# Mutations at the interface between a minibinder and Leptospira VapC

The target was the ribonuclease VapC from Leptospira.

Target sequence: MKLLVDTSVWSEALRRKGKTLKSEETFLYQIIQTEDDISVTGIILQEILTGIREPKIFSEIEEQFRYFTFLSPSERDHIEAAKLRNALSKKGIVLATIDALIAQLAITYNLILATYDNDFLRLSGITKLKTLNFEDYKKSKRKRNID

Starting binder sequence: SMPTRSELIRRLRELKRAADESDNPELARRVDQVIRLGLAYLFTGAEDPKLESIIRAAERVIARL

The two are predicted to dock like this:
């Protein structure tokens, strides 16, 4: 699968203080272990790093993004994101400017948006956006391992 | 025992460099698996008790090149 991994998935793994889930049971862990084509875009990277206050940890995490595909939006990508946002607004769906960009990038580059965010999940089936939540990912992963 | 974060990052970088410079697809796959375990630890805190032994095994293979 070709994945664009949304901030909500990164934040679950990076900002865990409690022990309600084992680290191996997180969405991010499963993606890193299994998937070959993992993308992040600049605003997602910025949101991840903004939450890291300790400079040494910041630098350590920043360096690890070298192992993922970095997706830079073009001028055309921003124009298409504006068209998407306008089209959704006509249907009574208000999507933040940044979320419209993320959704449009996933559509344009044929990526599946891995996310916990219901604002993205509800766009599946009414746009060309393909989304993946953790429950459906676990089902998909089990089926790929059967037979 | 688990390596420190700084030590792990340095070792993963060196493994990746050596694998990229080799013409050995089996070594590349093995190093990819090690990098995935290392990344999982760095991003999620997932501790695999075999991580150090897996890294050392890959380092031994590279040292024979």
């Amino acid at each position: 699968m070709k994945l664009l991994v949304d901030t909500s998935v990164w934040s679950e793994a990076l900002r865990r203080k409690g022990k309600t889930l084992k680290s191996e049971e997180t969405f991010l862990y499963q993606i890193i272990q299994t998937e070959d084509d993992i993308s992040v875009t600049g605003i997602i990277l910025q949101e991840i790093l903004t939450g890291i206050r300790e400079p040494k940890i910041f630098s350590e995490i920043e360096e690890q993004f070298r192992y993922f595909t970095f997706l830079s939006p073009s001028e055309r990508d921003h124009i298409e994101a504006a068209k998407l946002r306008n089209a959704l607004s006509k249907k009574g769906i208000v999507l933040a400017t940044i979320d419209a960009l993320i959704a449009q990038l996933a559509i344009t580059y044929n990526l599946i948006l891995a996310t916990y965010d219901n604002d993205f999940l509800r766009l599946s089936g009414i746009t060309k956006l393909k989304t993946l939540n953790f429950e459906d990912y676990k089902k998909s992963k089990r089926k790929r391992n059967i037979d | 025992s688990m390596p420190t974060r700084s030590e792990l990052i340095r070792r993963l970088r060196e493994l990746k460099r050596a694998a990229d410079e080799s013409d050995n697809p089996e070594l590349a796959r093995r190093v990819d698996q090690v990098i995935r375990l290392g990344l999982a630890y760095l991003f999620t805190g997932a501790e695999d008790p075999k991580l150090e032994s897996i890294i050392r095994a890959a380092e031994r293979v590279i040292a024979r090149l």

All structures and binding outcomes described here were predicted by computation, and none was measured.

## 1. Binder positions 6, 35 and 42

Lysine in place of Ser6, leucine in place of Ile35 and aspartate in place of Leu42 were together predicted to impair binding severely, and were discarded. Originally, Ser6 had grazed the target's Lys56 and Glu60, Ile35 had rested on its Tyr67, and Leu42 on its Gln64. The variant could not be placed reliably on the target. Charge repulsion from Lys56 or lost packing at position 42 may have contributed, but the mutations could not be judged separately.

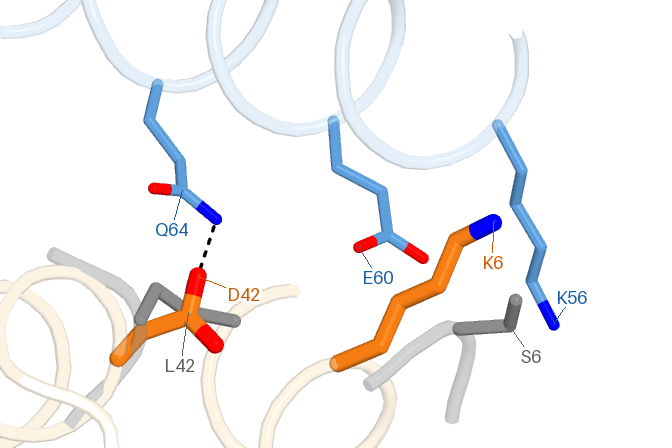
Aspartate in place of Leu42 and lysine in place of Ser6 near target Lys56, Glu60 and Gln64, with old side chains gray, new ones orange and target residues blue. Only one of the repeated predictions is pictured each time, with dashes for its possible hydrogen bonds; the text follows the consensus of the predictions, so the two can differ.

## 2. Binder positions 6, 39 and 43

Arginine in place of Ser6, isoleucine in place of Leu39 and glutamate in place of Phe43 were expected to hurt greatly, and were also dropped. Leu39 had lain against the target's Gln64, Tyr67 and Phe68. Phe43 had occupied a largely hydrophobic pocket formed by target Trp10, Leu14, Leu28, Ile32, Ile61, Gln64, Phe65 and Phe68. Burying a carboxylate there would be costly, although no dependable complex emerged and the other mutations may have shared the blame.

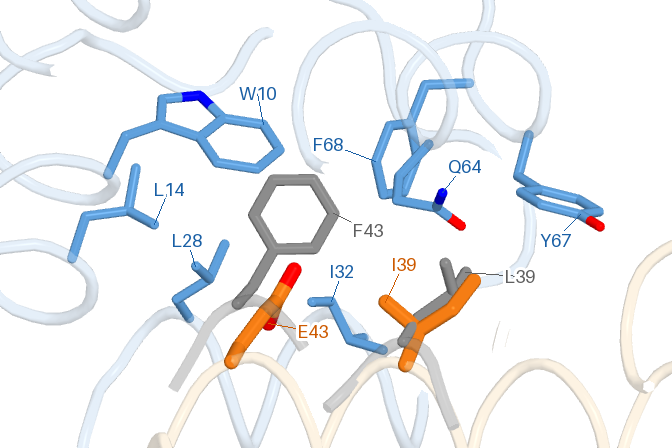
Glutamate in place of Phe43 and isoleucine in place of Leu39, overlaid on the earlier pose near target Trp10, Leu14, Tyr67 and Phe68.

## 3. Binder position 44

With tryptophan in place of Thr44, binding was predicted to be strongly impaired, so threonine stayed. It had packed against the target's Ala13 and Tyr29 while its backbone hydrogen-bonded to Ser23. The variant's position was uncertain, but an indole ring was plausibly too large for this space.

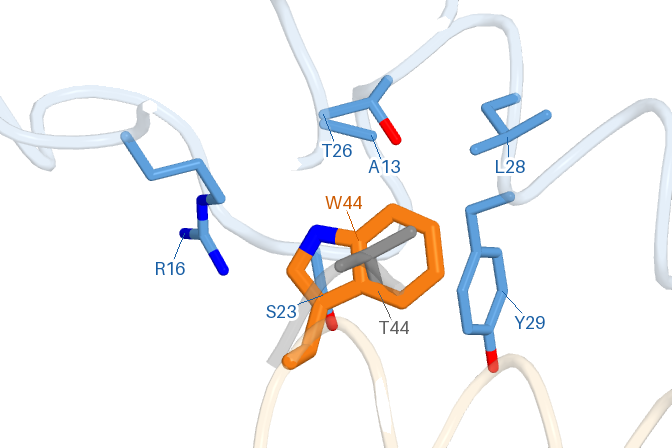
Tryptophan in place of Thr44, with target Ala13, Ser23 and Tyr29.

## 4. Binder position 39

Phenylalanine in place of Leu39 was expected to hurt badly and was not kept. No trustworthy arrangement replaced the one in which leucine met the target's Gln64, Tyr67 and Phe68. Since both side chains are hydrophobic, the result suggested that size and shape mattered here.

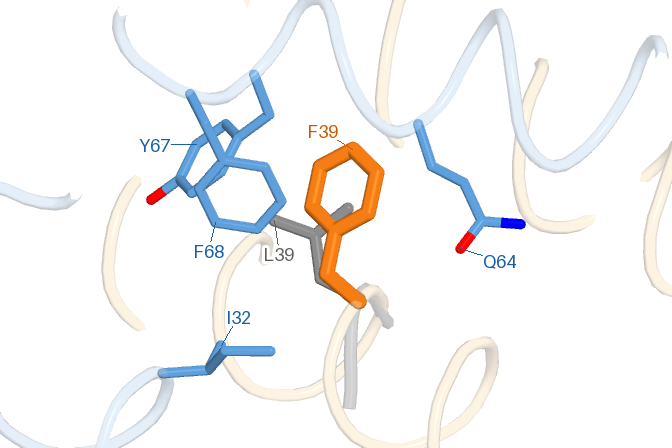
Phenylalanine in place of Leu39, with target Ile32, Gln64, Tyr67 and Phe68.

## 5. Binder position 39

Aspartate in place of Leu39 was likewise predicted to impair binding severely, and leucine remained. The binding geometry was again unresolved. A short, charged side chain would probably cover the target's Tyr67 and Phe68 poorly and give up water for little return. Together with the phenylalanine result, this pointed to a need for both nonpolar character and a close fit.

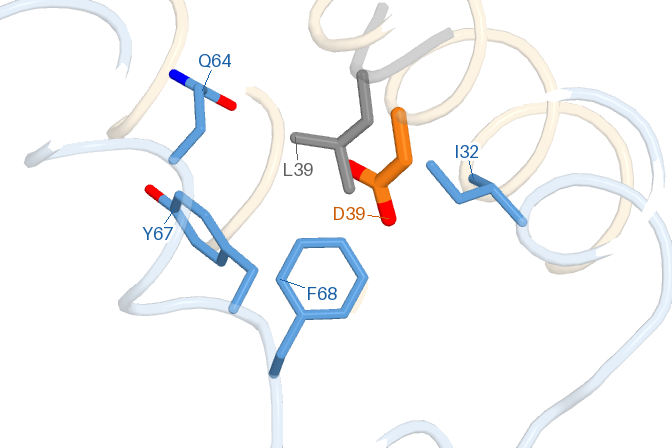
Aspartate in place of Leu39, with target Ile32, Gln64, Tyr67 and Phe68.

## 6. Binder position 9

Methionine in place of Ile9 was expected to hurt, and was set aside. Isoleucine, in the binder's first helix, had leaned on the target's Glu60. A longer, more flexible side chain may have supported that contact less well, but without a credible model of the complex the cause remained unclear.

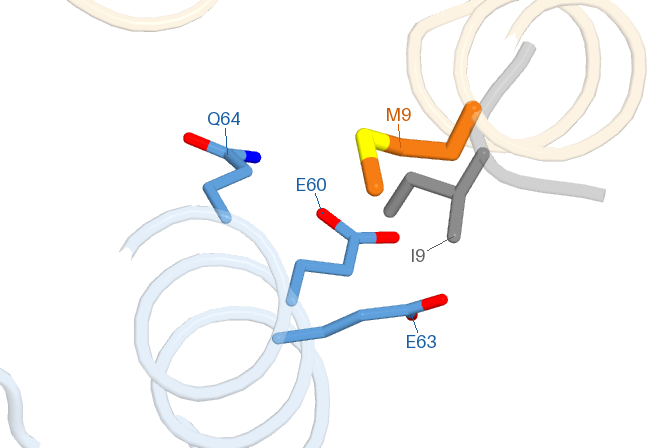
Methionine in place of Ile9, with target Glu60, Glu63 and Gln64.

## 7. Binder position 43

For tyrosine in place of Phe43, the prediction was a large impairment of binding, and phenylalanine was retained. The variant could not be positioned with confidence. Its only addition was a hydroxyl group, which needs room and a hydrogen-bonding partner. The pocket around the target's Trp10, Ile61 and Phe65 may have offered neither.

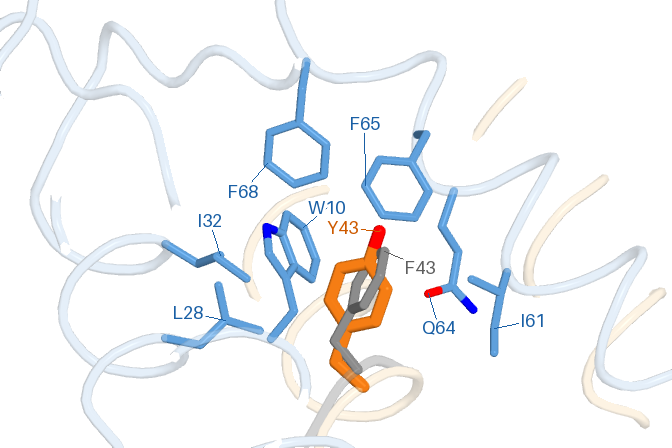
Tyrosine in place of Phe43, with target Trp10, Leu28, Ile61, Phe65 and Phe68.

## 8. Binder positions 9, 12 and 40

Tyrosine in place of Ile9, valine in place of Leu12 and phenylalanine in place of Ala40 were jointly expected to hurt, leaving the starting design as the best design so far. Ile9 had contacted the target's Glu60, Leu12 had only brushed Tyr67, and Ala40 had sat against Tyr29. The new rings might have crowded the interface, but the complex was too uncertain to show this, and no single mutation could be held responsible.

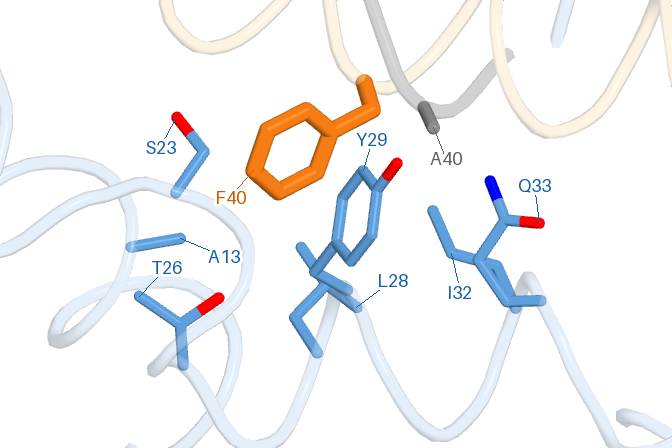
Phenylalanine in place of Ala40, with target Tyr29, Ile32 and Gln33.

## 9. Binder position 46

Leucine in place of Ala46 was predicted to improve binding, and the variant became the best design so far. In the loop after the binder's second helix, alanine had touched the target's Glu24 and Tyr29, whereas leucine packed only on Tyr29. The larger side chain may have covered that ring better in this design, but the contacts gave no clear explanation.

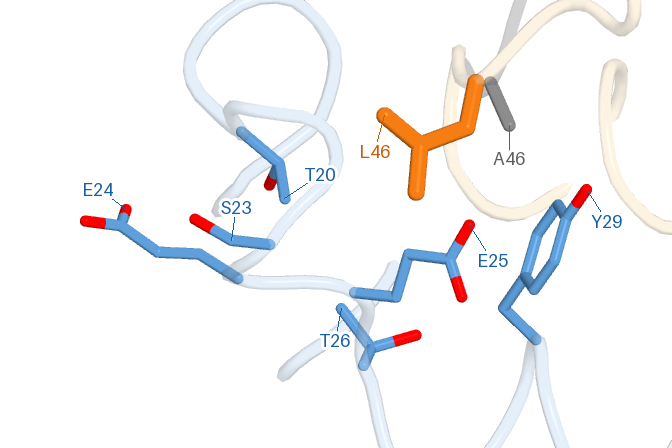
Leucine in place of Ala46, with target Ser23, Glu24 and Tyr29.

## 10. Binder positions 6, 30 and 40

Aspartate in place of Ser6, leucine in place of Arg30 and asparagine in place of Ala40 were together expected to help, and all were carried forward with Leu46.

Where serine had made only glancing contact, Asp6 formed a salt bridge with the target's Lys56, though it also lay near the like-charged Glu60. Asn40 kept alanine's packing on target Tyr29, reached Ile32, and hydrogen-bonded to Gln33 and the backbone of Tyr29. Meanwhile the backbone of binder Arg36 lost its hydrogen bond to Gln33. Neither residue at position 30 contacted the target consistently. The new polar interactions were a plausible source of the gain, but this trial could not apportion it.

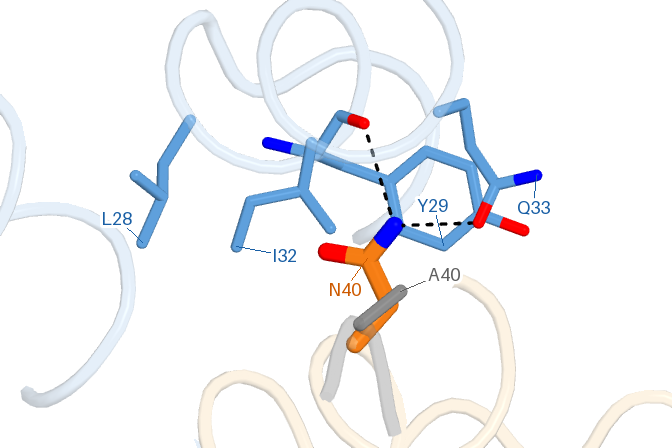
Asparagine in place of Ala40, with target Tyr29, Ile32 and Gln33.

## 11. Binder position 46

Alanine in place of Leu46, a return to the original residue, was predicted to improve binding. This variant, still carrying Asp6, Leu30 and Asn40, became the best design so far. Leucine had by then been touching the target's Ser23 and Tyr29, and alanine kept only Tyr29. The contacts did not explain why the preference seen in trial 9 had reversed. It may have depended on the intervening mutations, so neither size could be called generally preferable.

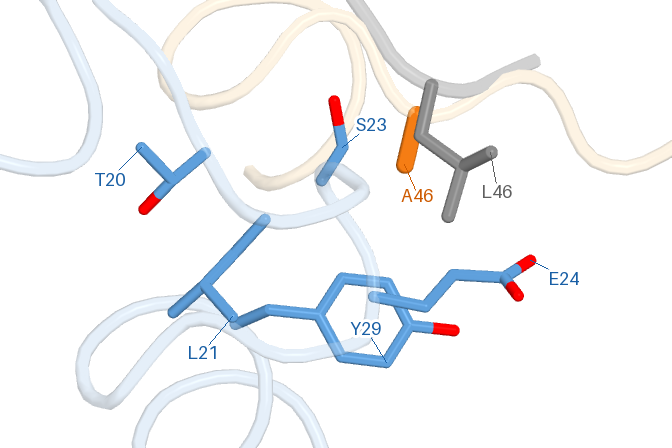
Alanine in place of Leu46, with target Ser23, Glu24 and Tyr29.

## 12. Binder positions 37, 40 and 43

Threonine in place of Leu37, with isoleucine in place of both Asn40 and Phe43, was expected to hurt greatly, and the set was rejected. Thr37 hydrogen-bonded to the target's Gln33, which leucine had scarcely reached. Ile40 still packed on Tyr29 and Ile32 but could not reproduce asparagine's hydrogen bond to the Tyr29 backbone. Ile43 met target Ile48, Ile61 and Phe65, losing much of phenylalanine's pocket, including Trp10, Leu14 and Phe68.

The binder also shifted. Its Arg5 and Ile9 gained contact with target Ile57, and Ile9 with Lys56, while the salt bridges of Arg5 and Asp6 disappeared. An underfilled pocket could have prompted this movement, although no mutation was isolated.

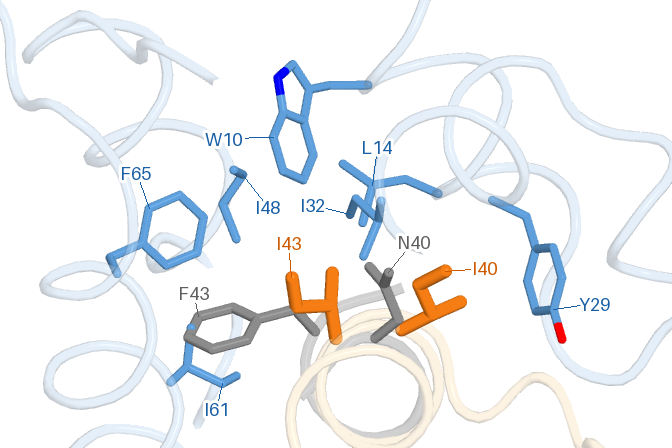
Isoleucine in place of Phe43 and Asn40, with the old binder overlaid on the new pose near target Trp10, Tyr29, Ile32, Ile48 and Phe65.

## 13. Binder position 5

Asparagine in place of Arg5 was predicted to leave binding about the same, and arginine was kept. Both packed against the target's Glu60, but asparagine exchanged the salt bridge for a hydrogen bond, and binder Ile9 gained contact with target Glu63. A neutral polar partner for Glu60 therefore seemed sufficient.

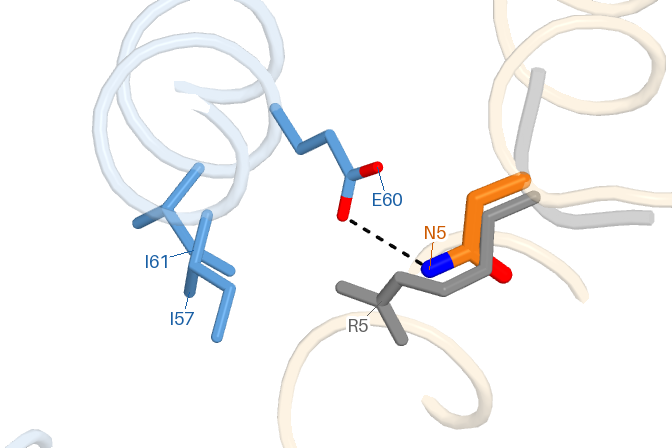
Asparagine in place of Arg5, with target Ile57, Glu60 and Ile61.

## 14. Binder position 36

A large impairment of binding was predicted for aspartate in place of Arg36, which was not adopted. Arginine had hydrogen-bonded to the backbone of the target's Ile32 and Glu35, packed on Gln33 and formed a salt bridge with target Asp36. The binder's new aspartate only skimmed Ile32 and Gln33. It lacked the reach, hydrogen-bond donors and positive charge that apparently suited this acidic stretch at the end of a target helix.

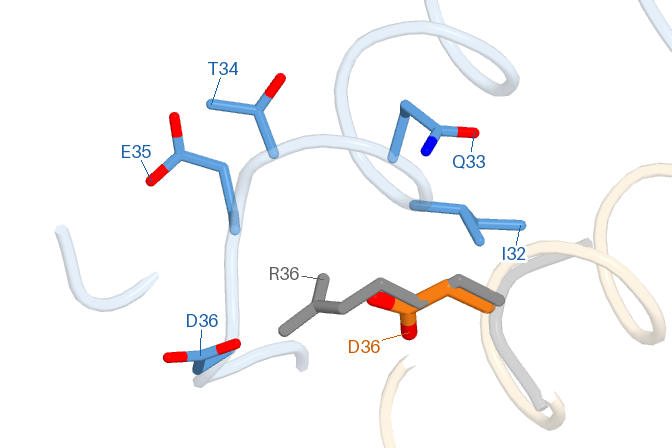
Aspartate in place of binder Arg36, with target Ile32, Gln33, Glu35 and Asp36.

## 15. Binder position 42

Glutamate in place of Leu42 was expected to hurt severely, so leucine stayed. It had packed against the target's Gln64, whereas the variant found no reliable placement. Its neighbors Leu39 and Phe43 also met Gln64, and a charge beside this nonpolar cluster may have been hard to accommodate. This agreed with the outcome of trial 1, where aspartate had been among the mutations.

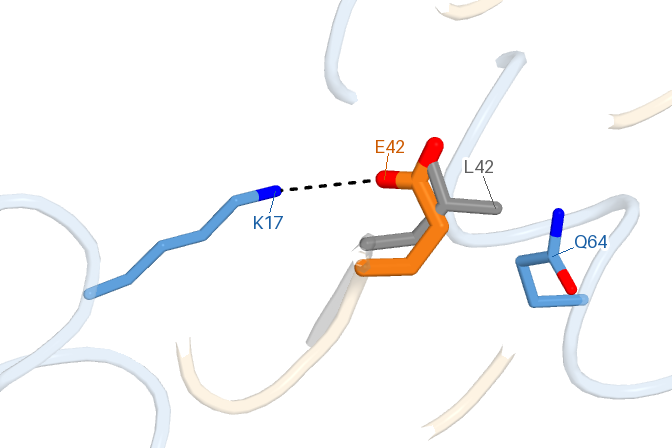
Glutamate in place of Leu42, with target Lys17 and Gln64.

## 16. Binder position 5

Lysine in place of Arg5 was predicted to impair binding greatly and was discarded. It still packed on the target's Glu60, but lost the salt bridge and came near the positively charged target Lys17. Since asparagine had been tolerated, the likely problem was repulsion from Lys17 combined with the absence of any polar bond to Glu60.

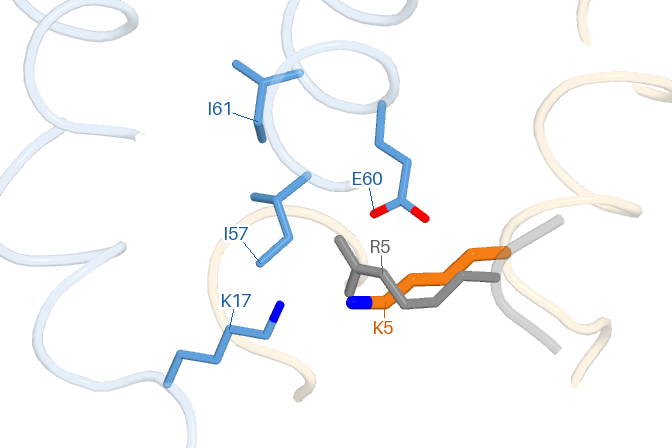
Lysine in place of Arg5, with target Lys17, Ile57 and Glu60.

## 17. Binder position 40

Alanine in place of Asn40 was expected to hurt, and asparagine was retained. Alanine still touched the target's Tyr29 but lost the hydrogen bond to its backbone and the packing on Ile32, which binder Phe43 now contacted. This reversion isolated a contribution from Asn40, probably through those interactions, while the separate roles of Asp6 and Leu30 remained untested.

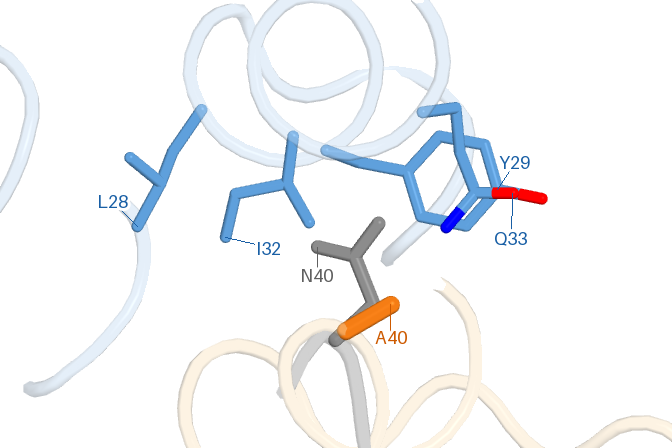
Alanine in place of Asn40, with target Tyr29, Ile32 and Gln33.

## The final design and what the target favored

The best design overall came from trial 11 and differed from the start by Asp6, Leu30 and Asn40. It was predicted to bind far better, with a confidently modelled interface.

Final binder sequence: SMPTRDELIRRLRELKRAADESDNPELARLVDQVIRLGLNYLFTGAEDPKLESIIRAAERVIARL

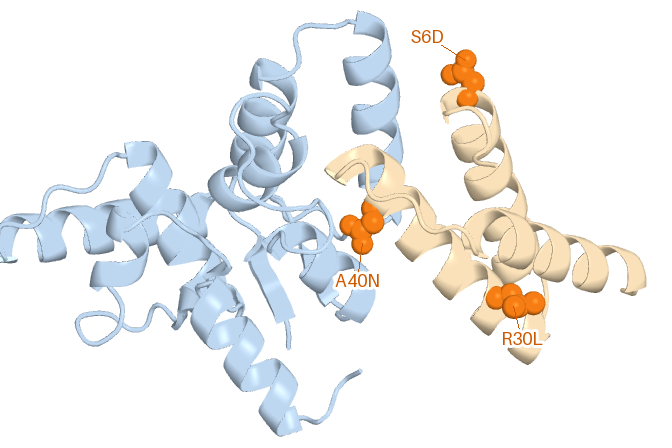
The final complex, with the target pale blue, the binder pale orange and the side chains that differ from the start as orange spheres.

The predictions favored a closely fitted hydrophobic center on the binder's second helix: phenylalanine at 43 in the pocket around target Trp10 and Phe65, leucine at 39 against Tyr67 and Phe68, and leucine at 42 against Gln64. Around this center they favored arginine at 36 for the target's Asp36 and nearby backbone, asparagine at 40 for the backbone of Tyr29, and a compact threonine at 44. The preferred size at 46 depended on the rest of the design.

On the first helix, the predictions supported isoleucine at 9 and either arginine or asparagine at 5, facing target Glu60. Aspartate at 6 paired with Lys56, though its benefit was never isolated. Binder Arg13 formed a salt bridge with Glu63, and Lys16 and Ile35 packed on Tyr67, but none was tested alone.

The predictions argued against acidic residues at binder positions 36, 39 and 42, larger rings at 39 and 44, methionine at 9, lysine at 5, and even an added hydroxyl on the ring at 43.